# Shaping a nanobody against archaeal ribosomal protein uL18

The target is uL18, a protein of the large ribosomal subunit in Archaea. The site is a surface made mostly of helices and loops, where hydrophobic side chains lie among charged ones.

Target sequence: MARAKGPKYESAFRRRRENKTNFAKRLALVKSGLPRMVIRRGSTSLVVQFVKYSEKGDKVIAGANSAALKKFKWAPRANVPTAYLTGLYAGRLAKKNGVKEFVLDMGLYAPVKNSVAFAAQKGALDSGLSASHGEGLTDEGRISGTHIEAYAKSLDESEYKKRFSSYLRDGFKPRDFVSHFKASKEAILKEA

Starting nanobody: EVQLVESGGGLVEAGGSLRLSCVASGLTFSVYEMAWFRQVPGQEREFVSHISPSGISTYYADSVKGRFTISRDNAKNAMYLQMNELKPDDTAVYYCAAAPPLYWDYTSERVYDFWGQGTQVTVSS

Structure prediction before any mutation:
């Protein structure tokens, strides 16, 4: 049986190798046996989940919606501190369900959105879990809300009330943002 | 009164370099997210680069990655854009913009409260 040795044969073989490489990367993640931390972002909310592969699709081991942070006296918003606290809470729930180590699954996130994913990862690490890969870059001032607090303090009273009316209606004081953050963080860590 | 004043634009041959500056007044500069946008007449403004208040986090549009470097000096209330390996496609009016640190995506012009008047960059072939 004669074998094809022309460009067609090389092209077909190259395509199979490229697909094998992509398949191998996905297979390596699944074969690790580690839960994958997945972050889904809506316009006003964030969901952090720990999932594990099964033959019928991914099974959610634990997760949290940022809206759940209200019970810890947090005012969830589309910001980095909320991403951190959501990751912290989801990580505590995952720890209760036996998770010790996880892999961050960035999916198709663009680099501009990595700050959200890395903040959530930092939260999961601070909950007591370990990441199988290194931490992503985070800005501690963004995570704790130091920048938001400094901005709130820089405004006169009229501008402050106008800019932060939604927070203030929720009983959250942006000029004490870091104190709110620390209190909510401690409340999450105490639960269970 | 908040003012953002750009400078450093001009005419340059392809492959050349320019450094843009933005000097801010009337705001507490160190708490603001800062960005560069650019606009060709008749088109929407295009995001170029962003830098966090501390300067630790930077982000670049794909079209300028590796060629442009954003920086800031909070002591001087200034932000900079070093533009290397300039291409004719980089020809535009470049705008400095400032946003409060309340969001998680600073590539949208909608989150920016303050804008400069712009400085023209023209790259000839």
């Amino acid at each position: 049986m004669a074998r094809a040795k022309g460009p067609k044969y090389e092209s077909a073989f190259r395509r199979r190798r490229e697909n094998k490489t992509n398949f191998a990367k996905r297979l390596a993640l699944v074969k690790s046996g580690l839960p994958r931390m997945v972050i889904r972002r809506g316009s006003t909310s964030l969901v952090v989940q720990f999932v594990k592969y099964s033959e019928k699709g991914d099974k959610v081991i634990a997760g949290a919606n940022s809206a759940a942070l209200k019970k810890f006296k947090w005012a969830p918003r589309a910001n980095v501190p909320t991403a951190y606290l959501t990751g912290l809470y989801a990580g505590r729930l995952a720890k209760k369900n036996g998770v010790k180590e996880f892999v961050l699954d960035m999916g198709l996130y663009a680099p501009v959105k990595n700050s959200v994913a890395f903040a959530a990862q930092k939260g999961a690490l601070d909950s007591g879990l370990s990441a199988s890969h290194g931490e992503g870059l985070t800005d501690e001032g963004r995570i704790s809300g130091t920048h938001i607090e400094a901005y709130a303090k820089s405004l006169d009273e009229s501008e402050y009330k106008k800019r932060f009316s939604s927070y203030l209606r929720d009983g959250f004081k942006p000029r004490d943002f870091v104190s709110h953050f620390k209190a909510s963080k401690e409340a999450i860590l105490k639960e269970a | 009164e908040v003012q953002l004043v750009e400078s450093g634009g001009g005419l340059v041959e392809a492959g050349g370099s320019l450094r843009l500056s933005c000097v801010a007044s009337g705001l507490t500069f160190s708490v603001y997210e800062m960005a560069w946008f650019r606009q060709v007449p008749g088109q929407e403004r295009e995001f170029v680069s962003h830098i966090s208040p501390s300067g630790i986090s930077t982000y670049y549009a794909d079209s300028v990655k590796g060629r442009f470097t954003i920086s800031r000096d909070n002591a001087k209330n200034a932000m900079y854009l070093q533009m290397n390996e300039l291409k004719p496609d980089d020809t535009a009016v470049y705008y400095c913009a400032a946003a409060p640190p309340l969001y998680w995506d600073y590539t949208s012009e909608r989150v920016y409260d303050f804008w400069g008047q712009g400085t023209q960059v023209t790259v000839s072939s």

Numbering runs sequentially along each chain, not by an antibody scheme. Every structure and outcome here is computed, with nothing measured in a lab.

At the start, the nanobody's third binding loop, CDR3, lays P100, P101 and L102 around target Y151, while its W104 rests on target R41, L46, A78, N79 and V116. Binder E33 and D113 form salt bridges with target R142 and R163, respectively.

## Mutant 1

Which is predicted to bind more tightly, S57->N + P101->M + L102->V or the starting design?

Result: The starting design, by far. Binder P101 lay against target H147 and Y151, and binder L102 against target I148, Y151, R163 and F164, while S57 in CDR2 was peripheral. The mutant cannot be placed reliably, perhaps because losing a rigid proline and shortening the leucine spoil CDR3's fit.

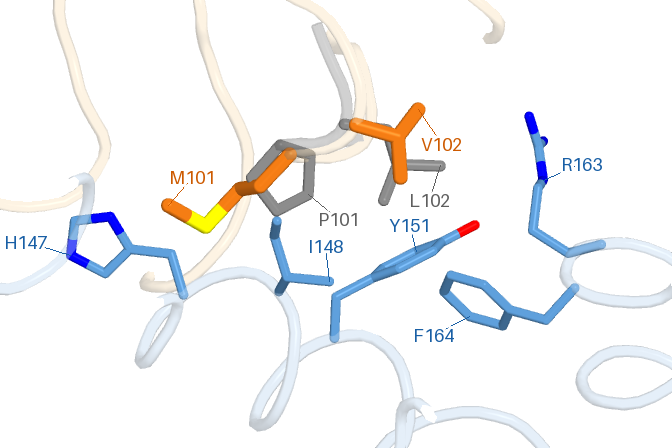
L102->V + P101->M, overlaid on the earlier pose, with old side chains gray, new ones orange and target H147, I148, Y151, R163 and F164 blue. Each close-up shows one of several predicted models, with close polar atoms joined by dashes; only those that persist from model to model count as bonds in the text.

## Mutant 2

Does E33->V + Y103->L + D113->Y enhance predicted binding?

Result: No, it greatly reduces it. The binder gives up the acids that paired with target R142 and R163, along with a tyrosine that only grazed the surface. Lost charge pairing is a plausible cause, but there is no dependable pose to check.

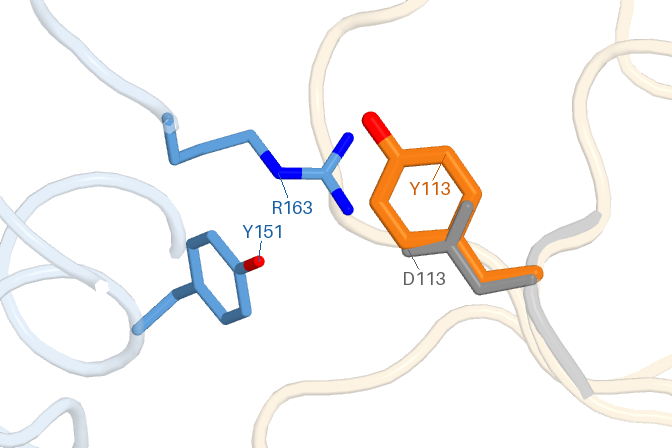
D113->Y, overlaid on the earlier pose, beside target Y151 and R163.

## Mutant 3

Is P53->M + I56->W expected to outperform the starting design?

Result: No, it falls far short. In CDR2, P53 rested on target H147 and I56 brushed target D139. Both replacements are bulkier and may crowd the loop, though their contacts remain uncertain.

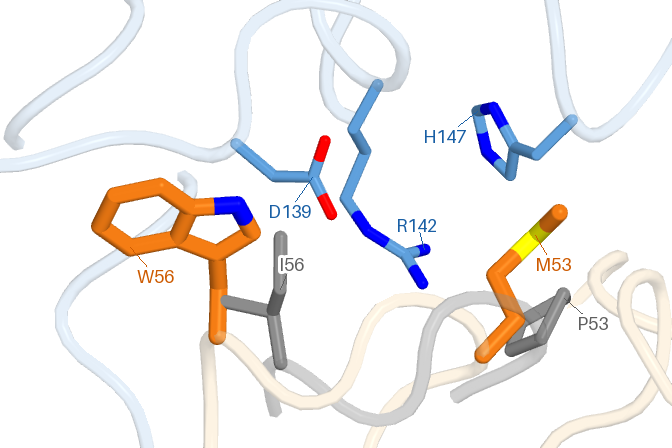
I56->W + P53->M near target D139, R142 and H147.

## Mutant 4

Compare V31->L + L102->F + D113->S with the starting design: which has the stronger predicted binding?

Result: The starting design, by a wide margin. Binder L31 keeps target A150 but loses Y151. Binder F102 keeps target I148 and Y151 but loses R163 and F164, and serine cannot sustain the salt bridge to target R163. Letting go of that arginine from two positions may explain the drop.

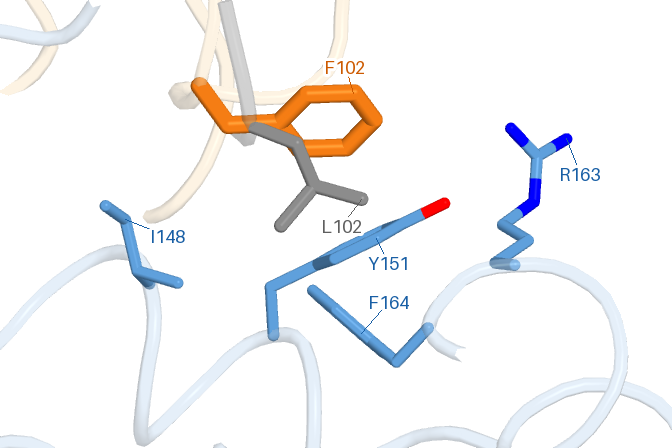
L102->F among target I148, Y151, R163 and F164.

## Mutant 5

Does H50->Y + P100->L strengthen modelled binding?

Result: No, it weakens it sharply. Binder H50 hardly met target R142, whereas binder P100 sat against target Y151. No convincing pose emerges; the proline may be needed to shape CDR3 around that ring.

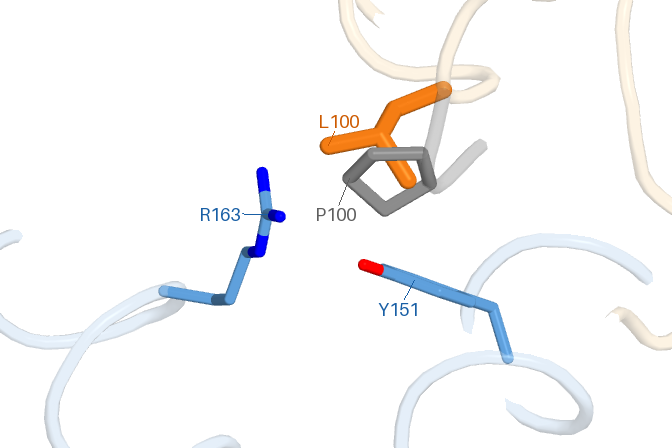
P100->L beside target Y151 and R163.

## Mutant 6

Does P53->Q + L102->Y beat the starting design in predicted binding?

Result: No, it does much worse. Binder Q53 still meets target H147, and binder I56 now packs against target D139. Binder Y102 hydrogen-bonds to target R163 but loses I148, suggesting that a polar bond may not repay the loss of leucine's hydrophobic fit.

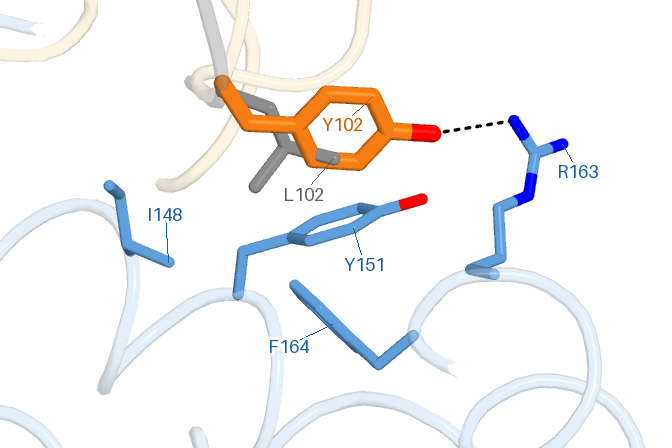
L102->Y among target I148, Y151, R163 and F164.

## Mutant 7

Which is expected to hold the target better, V31->Y + E33->P or the starting design?

Result: The starting design, by a long way. In CDR1, V31 lay on target A150 and Y151, and E33 paired with target R142. The mutant's placement is uncertain. A large ring and a backbone-constraining proline could distort the loop.

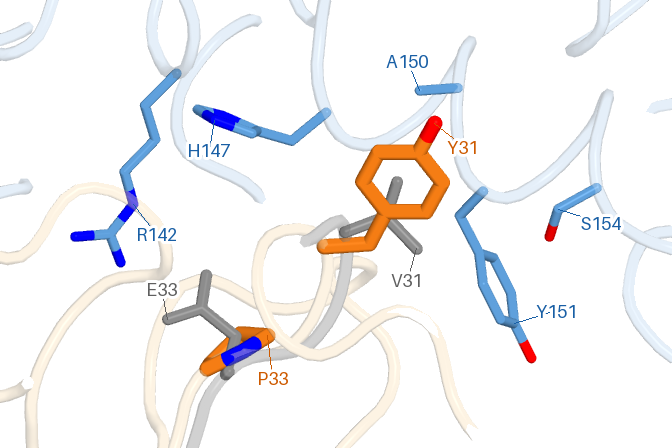
V31->Y + E33->P near target R142, H147, A150, Y151 and S154.

## Mutant 8

Does H50->W + P101->S improve computed binding?

Result: No, it reduces it. Binder W50, like the histidine, only skims target R142. Binder S101 trades proline's packing on target H147 and Y151 for faint contact with H147 and I148. That loss of nonpolar packing probably outweighs a new contact between binder I56 and target L137.

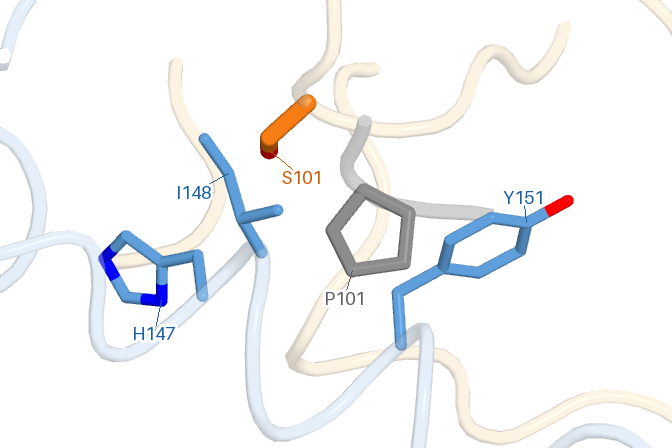
P101->S beside target H147, I148 and Y151.

## Mutant 9

Is I56->R + P100->Y predicted to outdo the starting design?

Result: No, it trails badly. Arginine at binder position 56 might seem suited to nearby target D139, but no reliable pose supports that pairing. As in mutant 5, the binder loses P100 from its place on target Y151, making it a shared suspect.

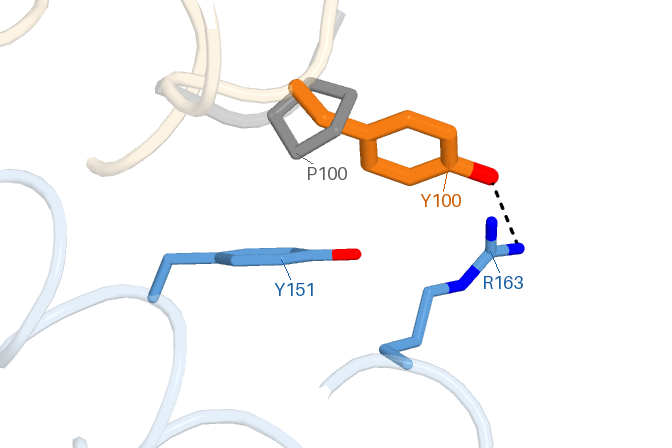
P100->Y beside target Y151 and R163.

## Mutant 10

Set V31->E + I56->M + L102->Y against the starting design: which is modelled to bind more tightly?

Result: The starting design, by a large margin. Binder I56 made little contact, but the other changes add charge beside target A150 and Y151 and a bulky, polar ring near target I148. Both may suit these hydrophobic contacts poorly, although the new arrangement is unresolved.

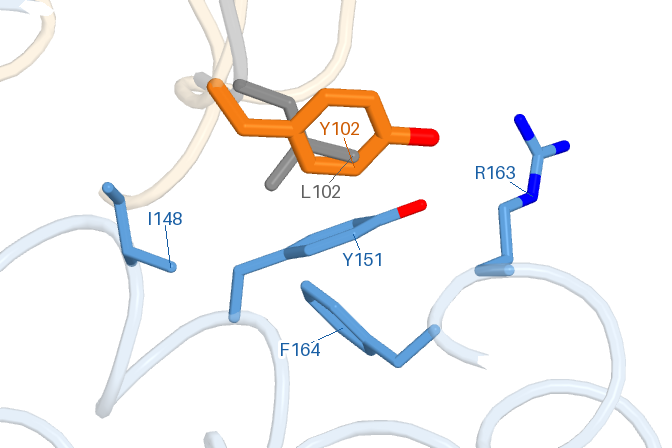
L102->Y near target I148, Y151, R163 and F164.

## Mutant 11

Does L102->R + Y103->K enhance predicted affinity?

Result: No, it lowers it steeply. Binder R102 retains target Y151 and F164 but loses I148 and R163, while binder K103, like the tyrosine, only grazes target A78. The new positive charges probably repel target R163.

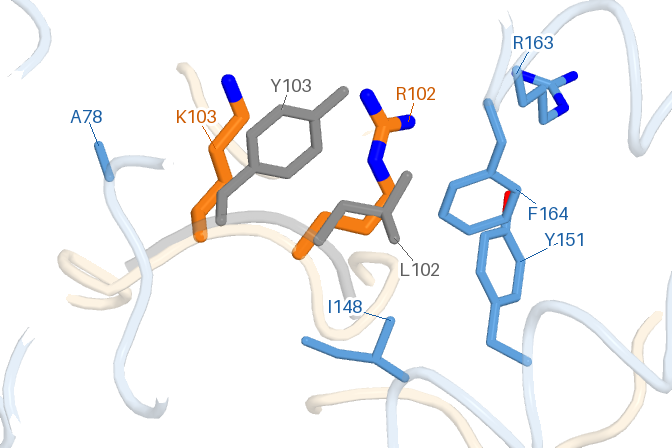
L102->R + Y103->K near target A78, I148, Y151, R163 and F164.

## Mutant 12

Is P53->V + I56->F expected to outperform the starting design?

Result: Yes, and both changes carry forward. Binder V53 keeps the contact with target H147. Where isoleucine scarcely reached target D139, binder F56 packs against both T138 and D139, so its flat ring plausibly adds useful surface. Mutant 3, with larger residues at both positions, suggests that bulk alone is not enough.

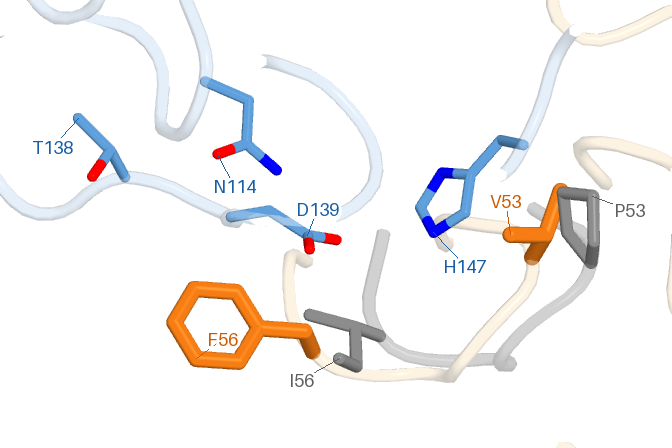
I56->F + P53->V near target N114, T138, D139 and H147.

## Mutant 13

Which is predicted to bind more tightly, S54->N + E109->A or the best design so far?

Result: The mutant, so both changes are kept. Binder S54, hydrogen-bonded to target D139 at the start, had slipped to a faint contact, and the longer asparagine restores the bond. The pose shifts: binder F56 gains target L137, and binder Y59 loses its packing on target V112. Binder position 109 makes no steady contact before or after, but an indirect contribution is possible.

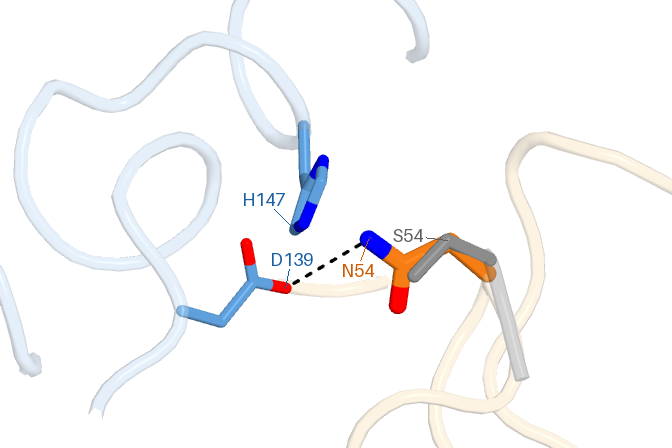
S54->N beside target D139 and H147.

## Mutant 14

Does E33->K + D105->E strengthen the modelled binding of the best design so far?

Result: No, it weakens it greatly. Binder K33 loses the salt bridge to target R142 and may be repelled by it. In a shifted pose, binder residue 105 brushes target K113 instead of R41, and binder Y106 packs against that lysine, apparently without making up the loss.

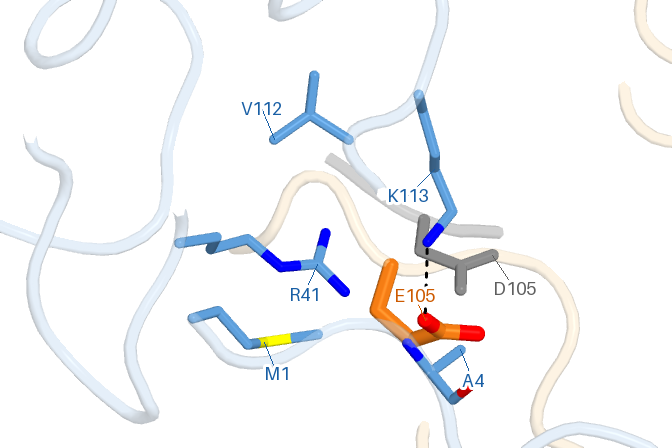
D105->E near target R41, V112 and K113.

## Mutant 15

Does T28->L + Y32->M + L102->V surpass the best design so far in predicted binding?

Result: No, it underperforms. The pose shifts, with binder L28 firming up a light contact with target S154 and binder M32 keeping target Y151. Binder V102 loses target I148 and R163, so the shorter side chain is the likeliest cost.

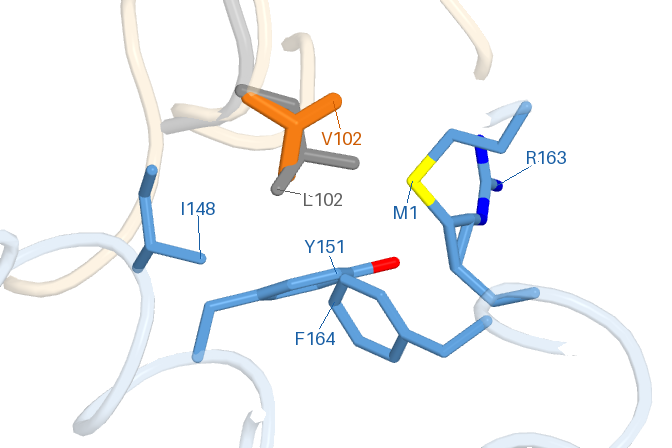
L102->V among target I148, Y151, R163 and F164.

## Mutant 16

Compare Y59->D + T107->P + S108->K with the best design so far: which has the tighter computed binding?

Result: Neither; they look equivalent, and the changes are not kept. Binder Y59 was only skimming target V112. Binder D59 and P107 now skim target K113, while binder position 108 still has no steady partner. Exchanging marginal contacts seems to matter little.

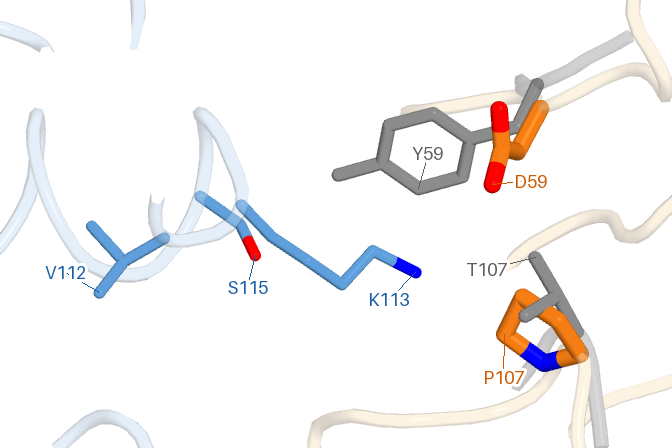
Y59->D + T107->P near target V112, K113 and S115.

## Mutant 17

Does Y59->D + R110->S + V111->Q enhance predicted binding over the best design so far?

Result: Yes, and the changes are kept. This time binder D59 replaces tyrosine's faint touch on target V112 with a salt bridge to target K113, which binder D105 also packs against. Target R142 loses its salt bridge with binder E33 but gains backbone hydrogen bonds with binder Y103 and W104.

Binder positions 110 and 111 have no steady target contact before or after. Since mutant 16 carries Y59->D without a gain, the accompanying changes seem to matter, perhaps through CDR3's shape or charge. The contacts do not show how.

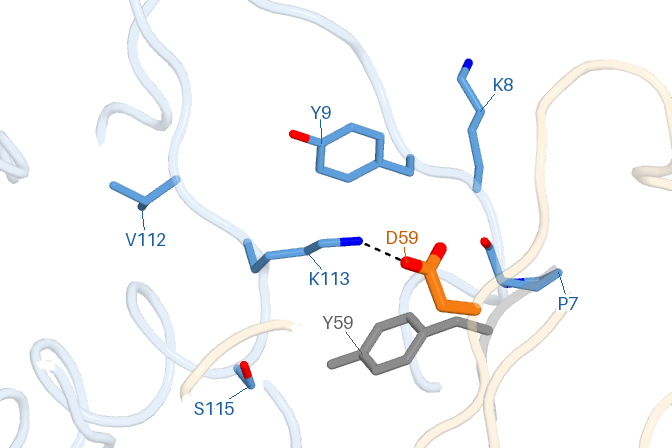
Y59->D near target V112, K113 and S115.

## What this target wants

The best design overall is mutant 17, carrying P53->V + S54->N + I56->F + Y59->D + E109->A + R110->S + V111->Q. Its interface is modelled with confidence, and its predicted binding is far better than the starting design's.

Final sequence: EVQLVESGGGLVEAGGSLRLSCVASGLTFSVYEMAWFRQVPGQEREFVSHISVNGFSTDYADSVKGRFTISRDNAKNAMYLQMNELKPDDTAVYYCAAAPPLYWDYTSASQYDFWGQGTQVTVSS

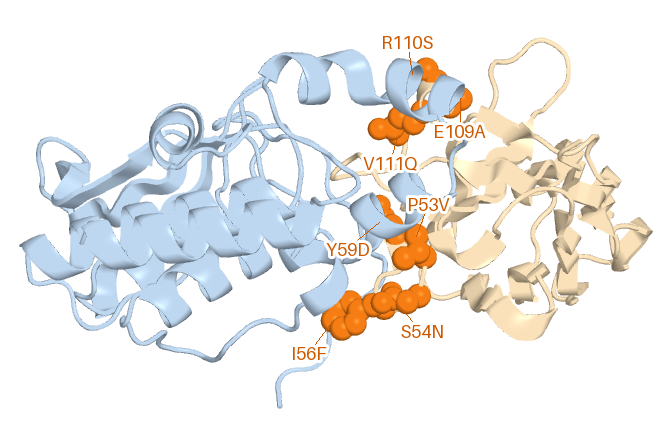
The final complex, with the target pale blue, the binder pale orange and side chains that differ from the start as orange spheres.

No change is tested alone, so preferences at single positions are inferences. The predictions favor a hydrophobic CDR3 core: prolines at 100 and 101 against target Y151, and leucine at 102 reaching target I148, Y151, R163 and F164. Binder V31 and Y32 flank this core, and W104, never varied, covers the patch around target L46 and V116.

In CDR2, they favor compact V53 on target H147, hydrogen-bonding N54 at target D139, and aromatic F56 along target L137 to D139. Acids suit the surrounding positive charges, with binder D59, D105 and D113 pairing with target K113, R41 and R163, respectively.

The predictions disfavor mutants that replace either core proline, swap binder L102 for a shorter, aromatic or charged residue, remove binder D113, or bring positive charge toward target R142 or R163. They also favor keeping binder E33: although its salt bridge is absent from the final model, every mutant that replaces it fares far worse.